The target is a deazaflavin-dependent nitroreductase from Actinomycetes, or possibly one domain of it.

Target sequence: MIVHQVGAVTAIAASKAGQPELPGWYHNLRAHPDTTIEVGPDRREVHARIATDAERAALWPGFVAIFPAFDLYQRAIGTRPIPIVILEPR

Starting nanobody, numbered sequentially along the chain: QVQLVESGGGVVQPGRSLRLSCAASGSTSNINFMGWYRQAPGKQRELVASILIGISLLNYADSVKGRFTISRDNSKNTMYLQMNSLKPEDTAVYYCYAEVIEIEDPFYPRAYDYWGQGTQVTVSS

Here is the predicted structure of the unmutated complex.
Amino acid sequence: MIVHQVGAVTAIAASKAGQPELPGWYHNLRAHPDTTIEVGPDRREVHARIATDAERAALWPGFVAIFPAFDLYQRAIGTRPIPIVILEPR
Amino acid sequence: QVQLVESGGGVVQPGRSLRLSCAASGSTSNINFMGWYRQAPGKQRELVASILIGISLLNYADSVKGRFTISRDNSKNTMYLQMNSLKPEDTAVYYCYAEVIEIEDPFYPRAYDYWGQGTQVTVSS
Repeated sequence: MIVHQVGAVTAIAASKAGQPELPGWYHNLRAHPDTTIEVGPDRREVHARIATDAERAALWPGFVAIFPAFDLYQRAIGTRPIPIVILEPR
Repeated sequence: QVQLVESGGGVVQPGRSLRLSCAASGSTSNINFMGWYRQAPGKQRELVASILIGISLLNYADSVKGRFTISRDNSKNTMYLQMNSLKPEDTAVYYCYAEVIEIEDPFYPRAYDYWGQGTQVTVSS
């Protein structure tokens, strides 16, 4: 479970479960941040960026509320924060 | 477990097209991410195109943008790569990849990487 809606913006936690490696799709998205997504029947053009530390801190409780295992993932990974990718309409 | 079976590779002239298929079977409901990677002799495996399942987030390598199109038929658990305007530089073994997140135990989830056997694409005059 890696995709969450936060208001009008889609945010994704970039984890490979509790493993220390970042997922391949995170690396792909960092290299090519302008893309499209589908939300129901609608195709949206988005720009991907990494949440700031402040944004991550604000968003993290919402991710855990939906999927509590994210706290376990973060513990297993240790000090490297799980990145949150924000998909902004463009 | 997930099994990936690729097909559609071959030898073609520059400027021609090929369509690769990757059929996924097994526990396919847990597939989180799928992609096509390629490896030319003496080079590292590189991304060609990928899709993040759920929101259909697509990524393409710069070298294939505008020429290649990734797509997925959810009803058949099959991913496709339409390769148009092929160039000799596209010659490589093309691999299908899937990332699976198993969450049977929410306190001990596991991530698994699955690769297909590879299919050769050769673009030569």

All structures here are computer models of the target with its binder, so every binding outcome is a prediction rather than a measurement.

## Step 1: positions 57 and 59

The binder's CDR2 receives L to Y at position 57 and N to Q at position 59. L57 lies against target L29, T35, I37 and L87, while N59 touches target N28 and L29 and hydrogen-bonds to the H32 backbone. The calculation strongly disfavors the pair, so the starting design remains the parent, the best design so far. No reliable complex emerges, perhaps because both side chains outgrow their sites.

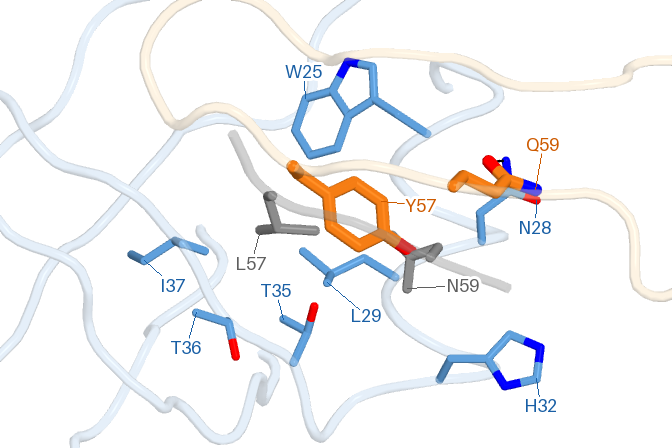
Substitutions at binder positions 57 and 59 near target N28, L29, H32 and I37, with old side chains gray, new ones orange and target residues blue. Each close-up shows one of several predicted models, with close polar atoms joined by dashes; the text goes by what most predictions agree on, which may be fewer bonds.

## Step 2: positions 54 and 97

G to R at position 54 accompanies Y to G at position 97. The old residues only graze target E38 and K16, respectively. The variant is expected to be a weaker binder and is dropped. Its placement is uncertain, and such faint original contacts do not explain the loss.

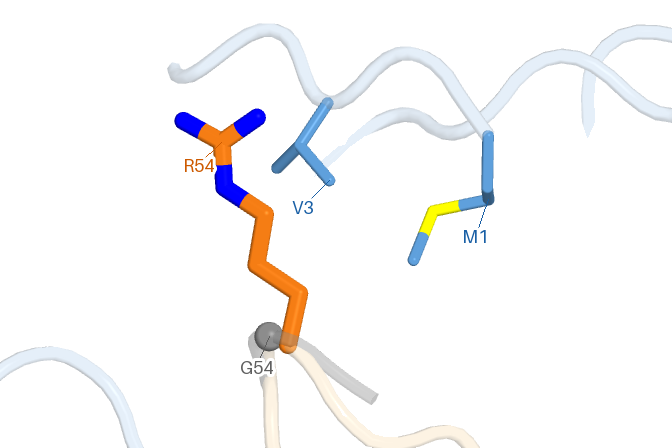
Arginine replacing binder G54, near target M1 and V3.

## Step 3: positions 33 and 99

The substitutions are F to N at position 33, in CDR1, and E to V at position 99, in CDR3. F33 rests on target G24 and W25, and E99 meets target K16. This design is far inferior by the score and is discarded. It has no dependable pose, plausibly because it loses both an aromatic partner for W25 and an acid near the lysine.

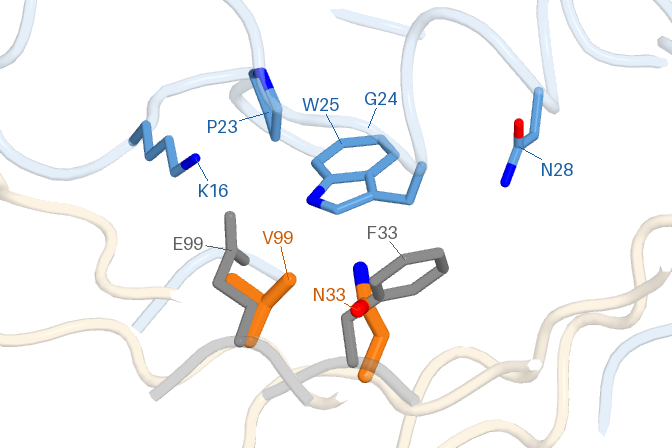
Substitutions at binder positions 33 and 99, with target K16, G24 and W25.

## Step 4: positions 55 and 58

Next come I to R at position 55 and L to H at position 58. Both old residues hydrogen-bond through their backbones, I55 to target E38 and L58 to target T35. The change is computed to be very unfavorable, and the parent stays. The model cannot place the variant reliably; more polar side chains may unsettle this stretch of CDR2.

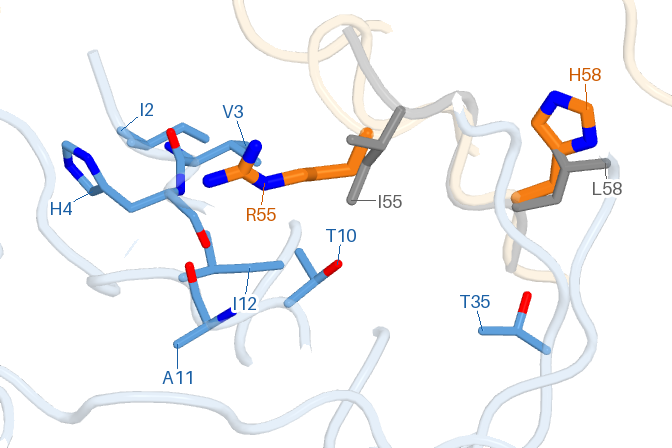
Substitutions at binder positions 55 and 58, with target V3, I12 and T35.

## Step 5: positions 97 and 113

Y to F at position 97 is paired with D to K at position 113. Y97 brushes target K16, with which D113 forms a salt bridge. The calculation disfavors the variant, which is set aside. No clear pose results, but placing a positive charge beside K16 is a likely cost.

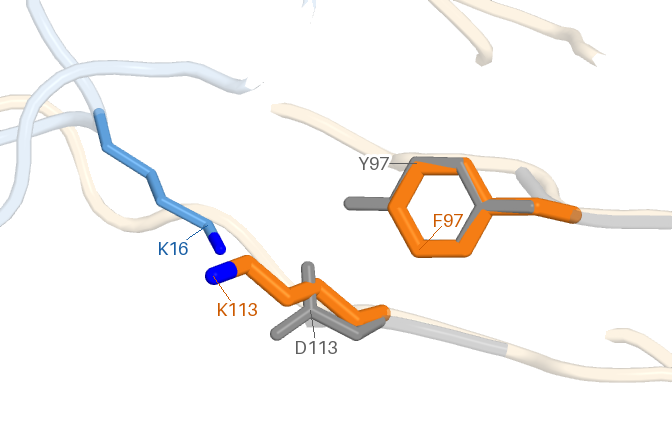
Substitutions at binder positions 97 and 113, with target K16.

## Step 6: positions 54 and 106

This step makes G to A at position 54 and P to I at position 106. G54 lightly contacts target E38, as P106 does target A69 and L72. The result is superior by the score and becomes the parent. A54 grazes target M1, I106 makes no lasting contact, and binder P109 leaves target A17. These contacts do not account for the gain, which may reflect altered loop shape.

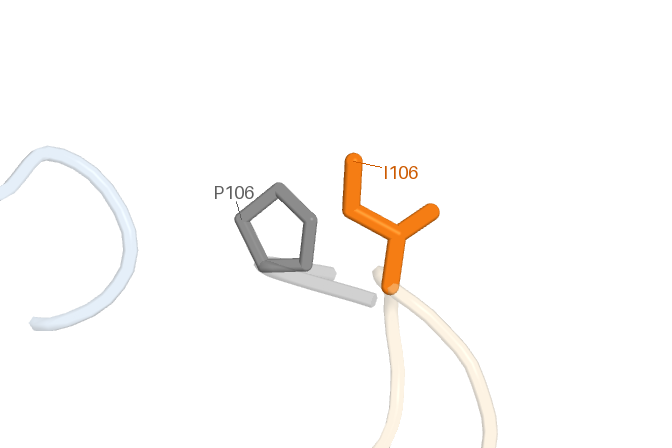
Isoleucine replacing binder P106, with no target residue near enough to draw.

## Step 7: positions 55 and 59

I to R at position 55 now comes with N to D at position 59. In this parent, I55 lies against target V3 and I37 and keeps its backbone bond to E38; N59 touches target N28 and bonds to the H32 backbone. A much weaker binder is expected, and neither substitution is kept. The pose is unresolved. Arginine probably suits the nonpolar patch poorly, and aspartate lacks asparagine's side-chain hydrogen-bond donor.

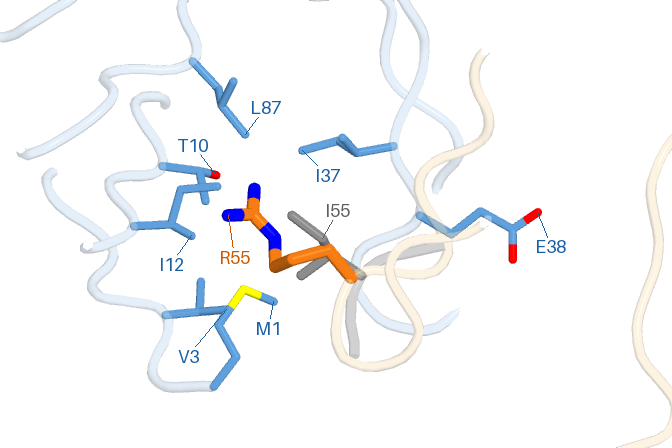
Arginine replacing binder I55, with target V3, I12, I37 and E38.

## Step 8: positions 50 and 99

The binder takes S to R at position 50 and E to M at position 99. S50 hydrogen-bonds to target N28, while E99 skims target K16, P23, G24 and W25. The pair is heavily disfavored by the calculation and rejected. No trustworthy complex forms; arginine may crowd N28, and methionine removes the acid near K16.

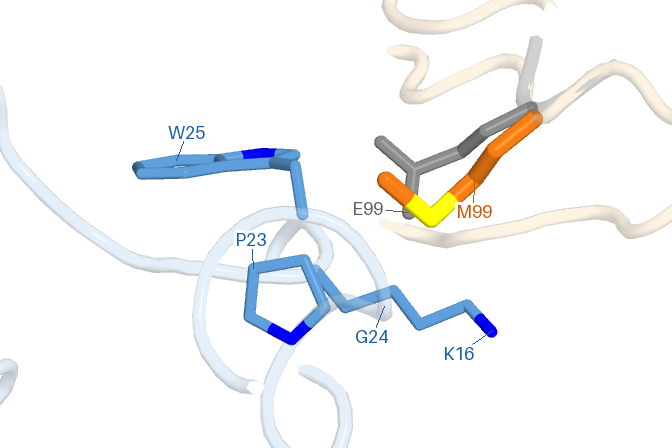
Methionine replacing binder E99, with target K16, P23, G24 and W25.

## Step 9: positions 55 and 113

I to V at position 55 joins D to F at position 113. I55 covers target V3 and I37, and D113 pairs with target K16. By the score the variant is far inferior, so the parent is unchanged. Without a settled pose, the broken salt bridge is a reasonable suspect, though the shorter valine may also contribute.

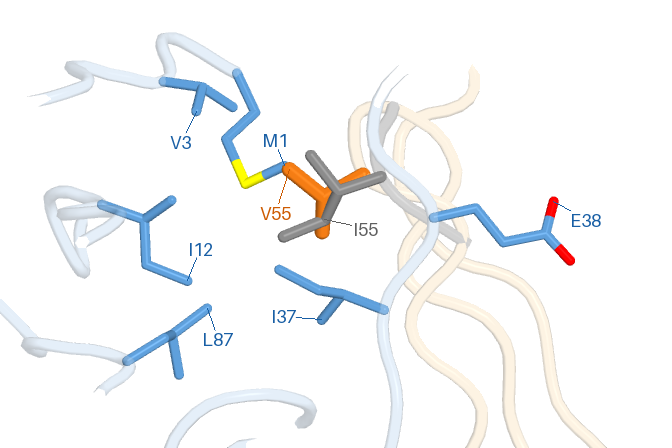
Valine replacing binder I55, with target V3, I12 and I37.

## Step 10: positions 32 and 109

Here the substitutions are N to W at position 32 and P to I at position 109. Binder N32 just reaches target M1 and W25, and P109 sits against target Y73. The combination is computed to be highly unfavorable and is dropped. Its pose is uncertain. Tryptophan may be too bulky, or CDR3 may need proline's rigidity.

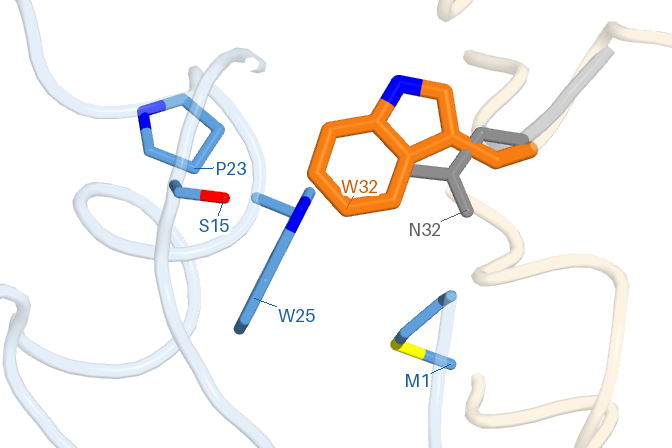
Tryptophan replacing binder N32, with target M1, P23 and W25.

## Step 11: positions 32 and 57

N to Q at position 32 is combined with L to F at position 57. N32 grazes target M1 and W25, while L57 occupies the patch formed by target L29, T35, I37 and L87. The variant is expected to bind more weakly and is not retained.

Q32 now rests against M1, and F57 adds target A48 to the leucine's contacts. Binder N59 gains a bond to the target N28 backbone, but binder S50 loses its bond to N28, and L58 its backbone pairing with target T36. The larger ring may shift CDR2, trading hydrogen bonds for extra packing.

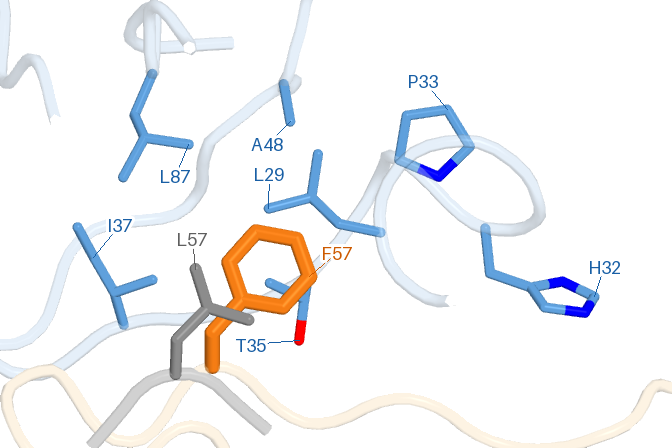
Phenylalanine replacing binder L57, with target L29, T35, I37, A48 and L87.

## Step 12: positions 57 and 109

L to Y at position 57 returns, with P to M at position 109. L57 fills its largely nonpolar patch, and P109 contacts target Y73. The calculation strongly disfavors this design, leaving the parent in place. It yields no credible pose, consistent with a ring fitting poorly at 57 or with CDR3 depending on proline.

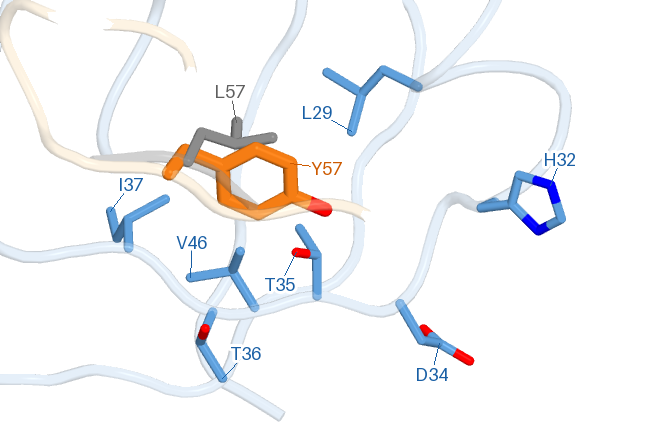
Tyrosine replacing binder L57, with target L29, H32, T35 and I37.

## Step 13: positions 52 and 57

L to G at position 52 accompanies L to F at position 57. L52 lies against target M1 and W25, and L57 against the neighboring patch around target L29. The design is far inferior by the score and is discarded. No firm pose emerges. Since F57 still allows a pose in step 11, stripping the leucine from W25 plausibly adds to the damage.

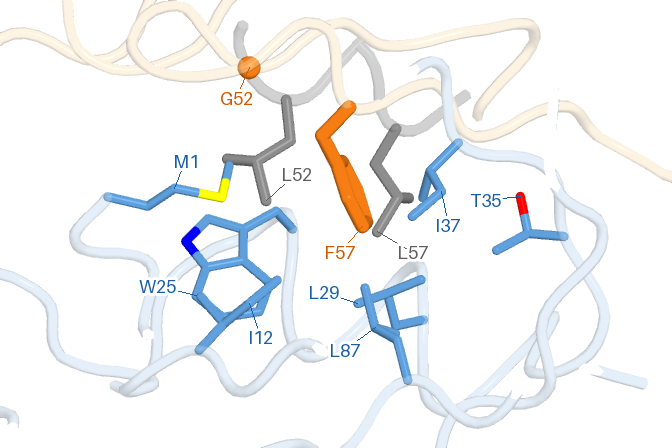
Substitutions at binder positions 52 and 57, with target M1, W25, L29 and I37.

## Step 14: positions 56 and 97

The substitutions are S to T at position 56 and Y to L at position 97. S56 rests against target E38, and Y97 brushes target K16. The score is essentially unchanged, and the parent is kept. T56 preserves the E38 contact while L97 makes no persistent one, suggesting that the tyrosine contributes little directly.

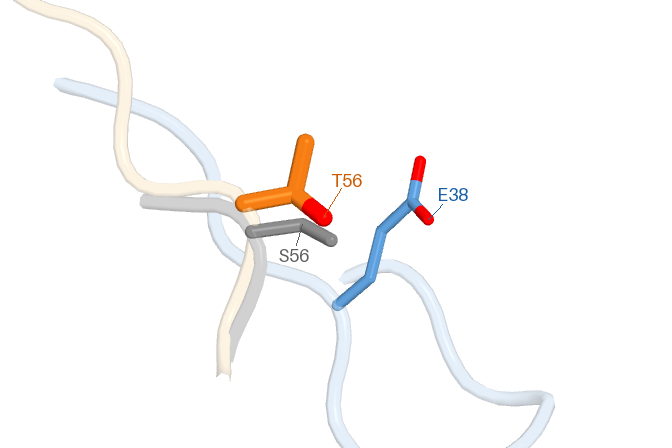
Threonine replacing binder S56, with target E38.

## Step 15: positions 56 and 107

S to G at position 56 comes with F to Y at position 107. S56 contacts target E38, and F107 only skims target L72. The variant is expected to be a stronger binder and becomes the parent.

G56 takes over the backbone hydrogen bond to E38 from binder I55, which also leaves target I37. Binder L58 now lies against E38, N59 bonds to target T35, and Y107 settles against L72. Glycine's flexibility may let CDR2 fit the target strand better, although the tyrosine could share the credit.

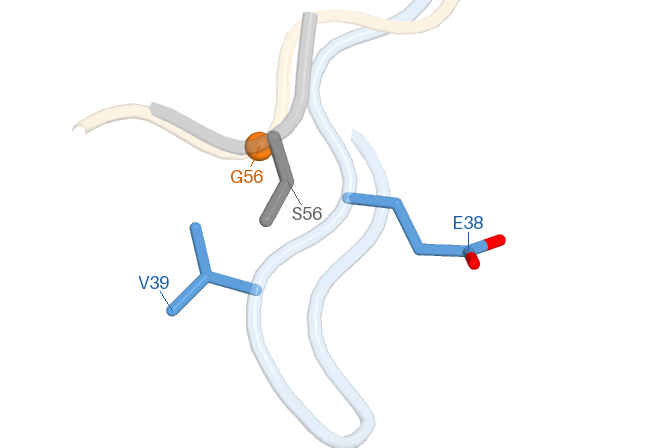
Glycine replacing binder S56, with target E38 and V39.

## Step 16: positions 33 and 111

F to Y at position 33 is paired with A to E at position 111. F33 rests on target G24 and W25; A111 touches target K16 and bonds through its backbone to Q19. The change is computed to be favorable, and both substitutions are carried forward.

Y33 keeps the W25 contact and hydrogen-bonds to target N28, while E111 retains the alanine's contacts. Binder E99 gains a bond to the target G24 backbone, R110 reaches target Q19, and N59 moves off N28. The added hydroxyl and the extra negative charge near K16 are both plausible causes.

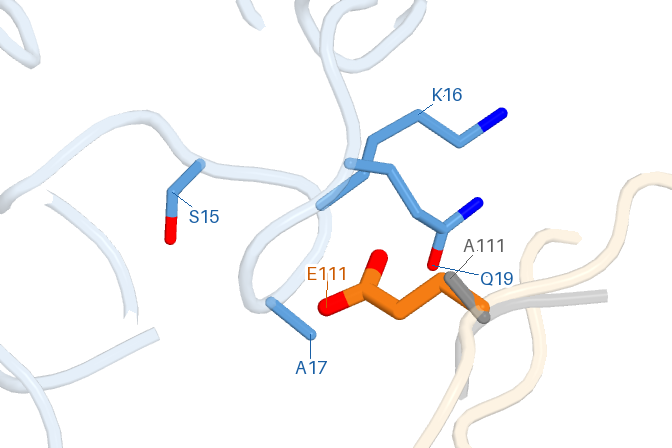
Glutamate replacing binder A111, with target K16, A17 and Q19.

## Step 17: positions 99 and 111

E to V at position 99 joins E to Q at position 111. E99 touches target P23 and bonds to the backbone of G24 and W25, while E111 contacts target K16 and Q19. A far weaker binder is expected, so the parent stands. The pose is unreliable, probably because valine cannot make the glutamate's hydrogen bonds and both substitutions remove charge near K16.

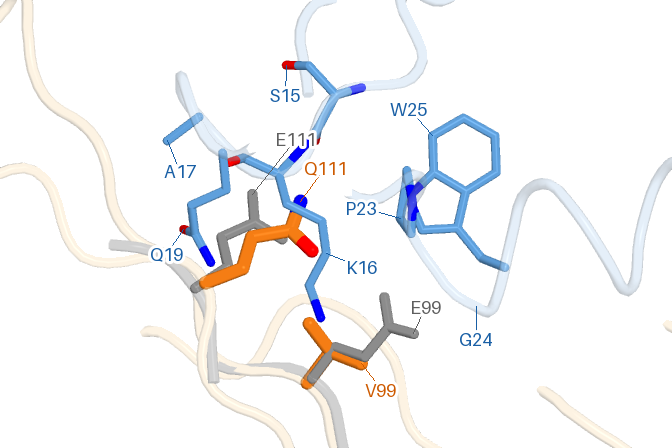
Substitutions at binder positions 99 and 111, with target K16, Q19, G24 and W25.

## What the target wants

The best design comes from step 16 and carries Y33, A54, G56, I106, Y107 and E111. It is far superior to the start by the score, though its modeled interface is only moderately certain.

Final sequence: QVQLVESGGGVVQPGRSLRLSCAASGSTSNINYMGWYRQAPGKQRELVASILIAIGLLNYADSVKGRFTISRDNSKNTMYLQMNSLKPEDTAVYYCYAEVIEIEDIYYPREYDYWGQGTQVTVSS

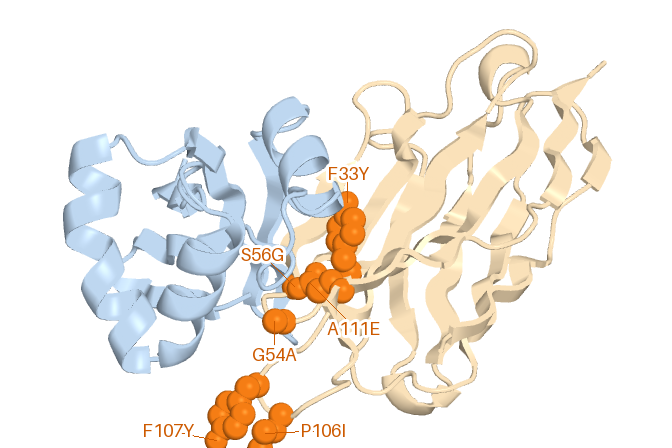
The final complex, with the target pale blue, the binder pale orange and side chains that differ from the start as orange spheres.

Because substitutions come in pairs, individual preferences remain inferences. The predictions favor a CDR2 whose backbone bonds to the target strand at T35, T36 and E38 through binder G56 and L58. Around it they favor aliphatic side chains: L52 against target M1 and W25, I55 against V3 and I12, and L57 against L29, I37 and L87. Binder N59 supplies an amide for target H32 and T35.

At the target helix, the models favor tyrosine at binder position 33, covering W25 and joining framework Y37 in bonding to N28. In CDR3 they favor acids, with E99 at the target G24 and W25 backbone and E111 and D113 beside K16, along with P109 against target Y73.

The calculation disfavors variants with an aromatic ring at binder position 57, arginine at 55, no side chain at 52, or a replacement for N59, E99, P109 or D113.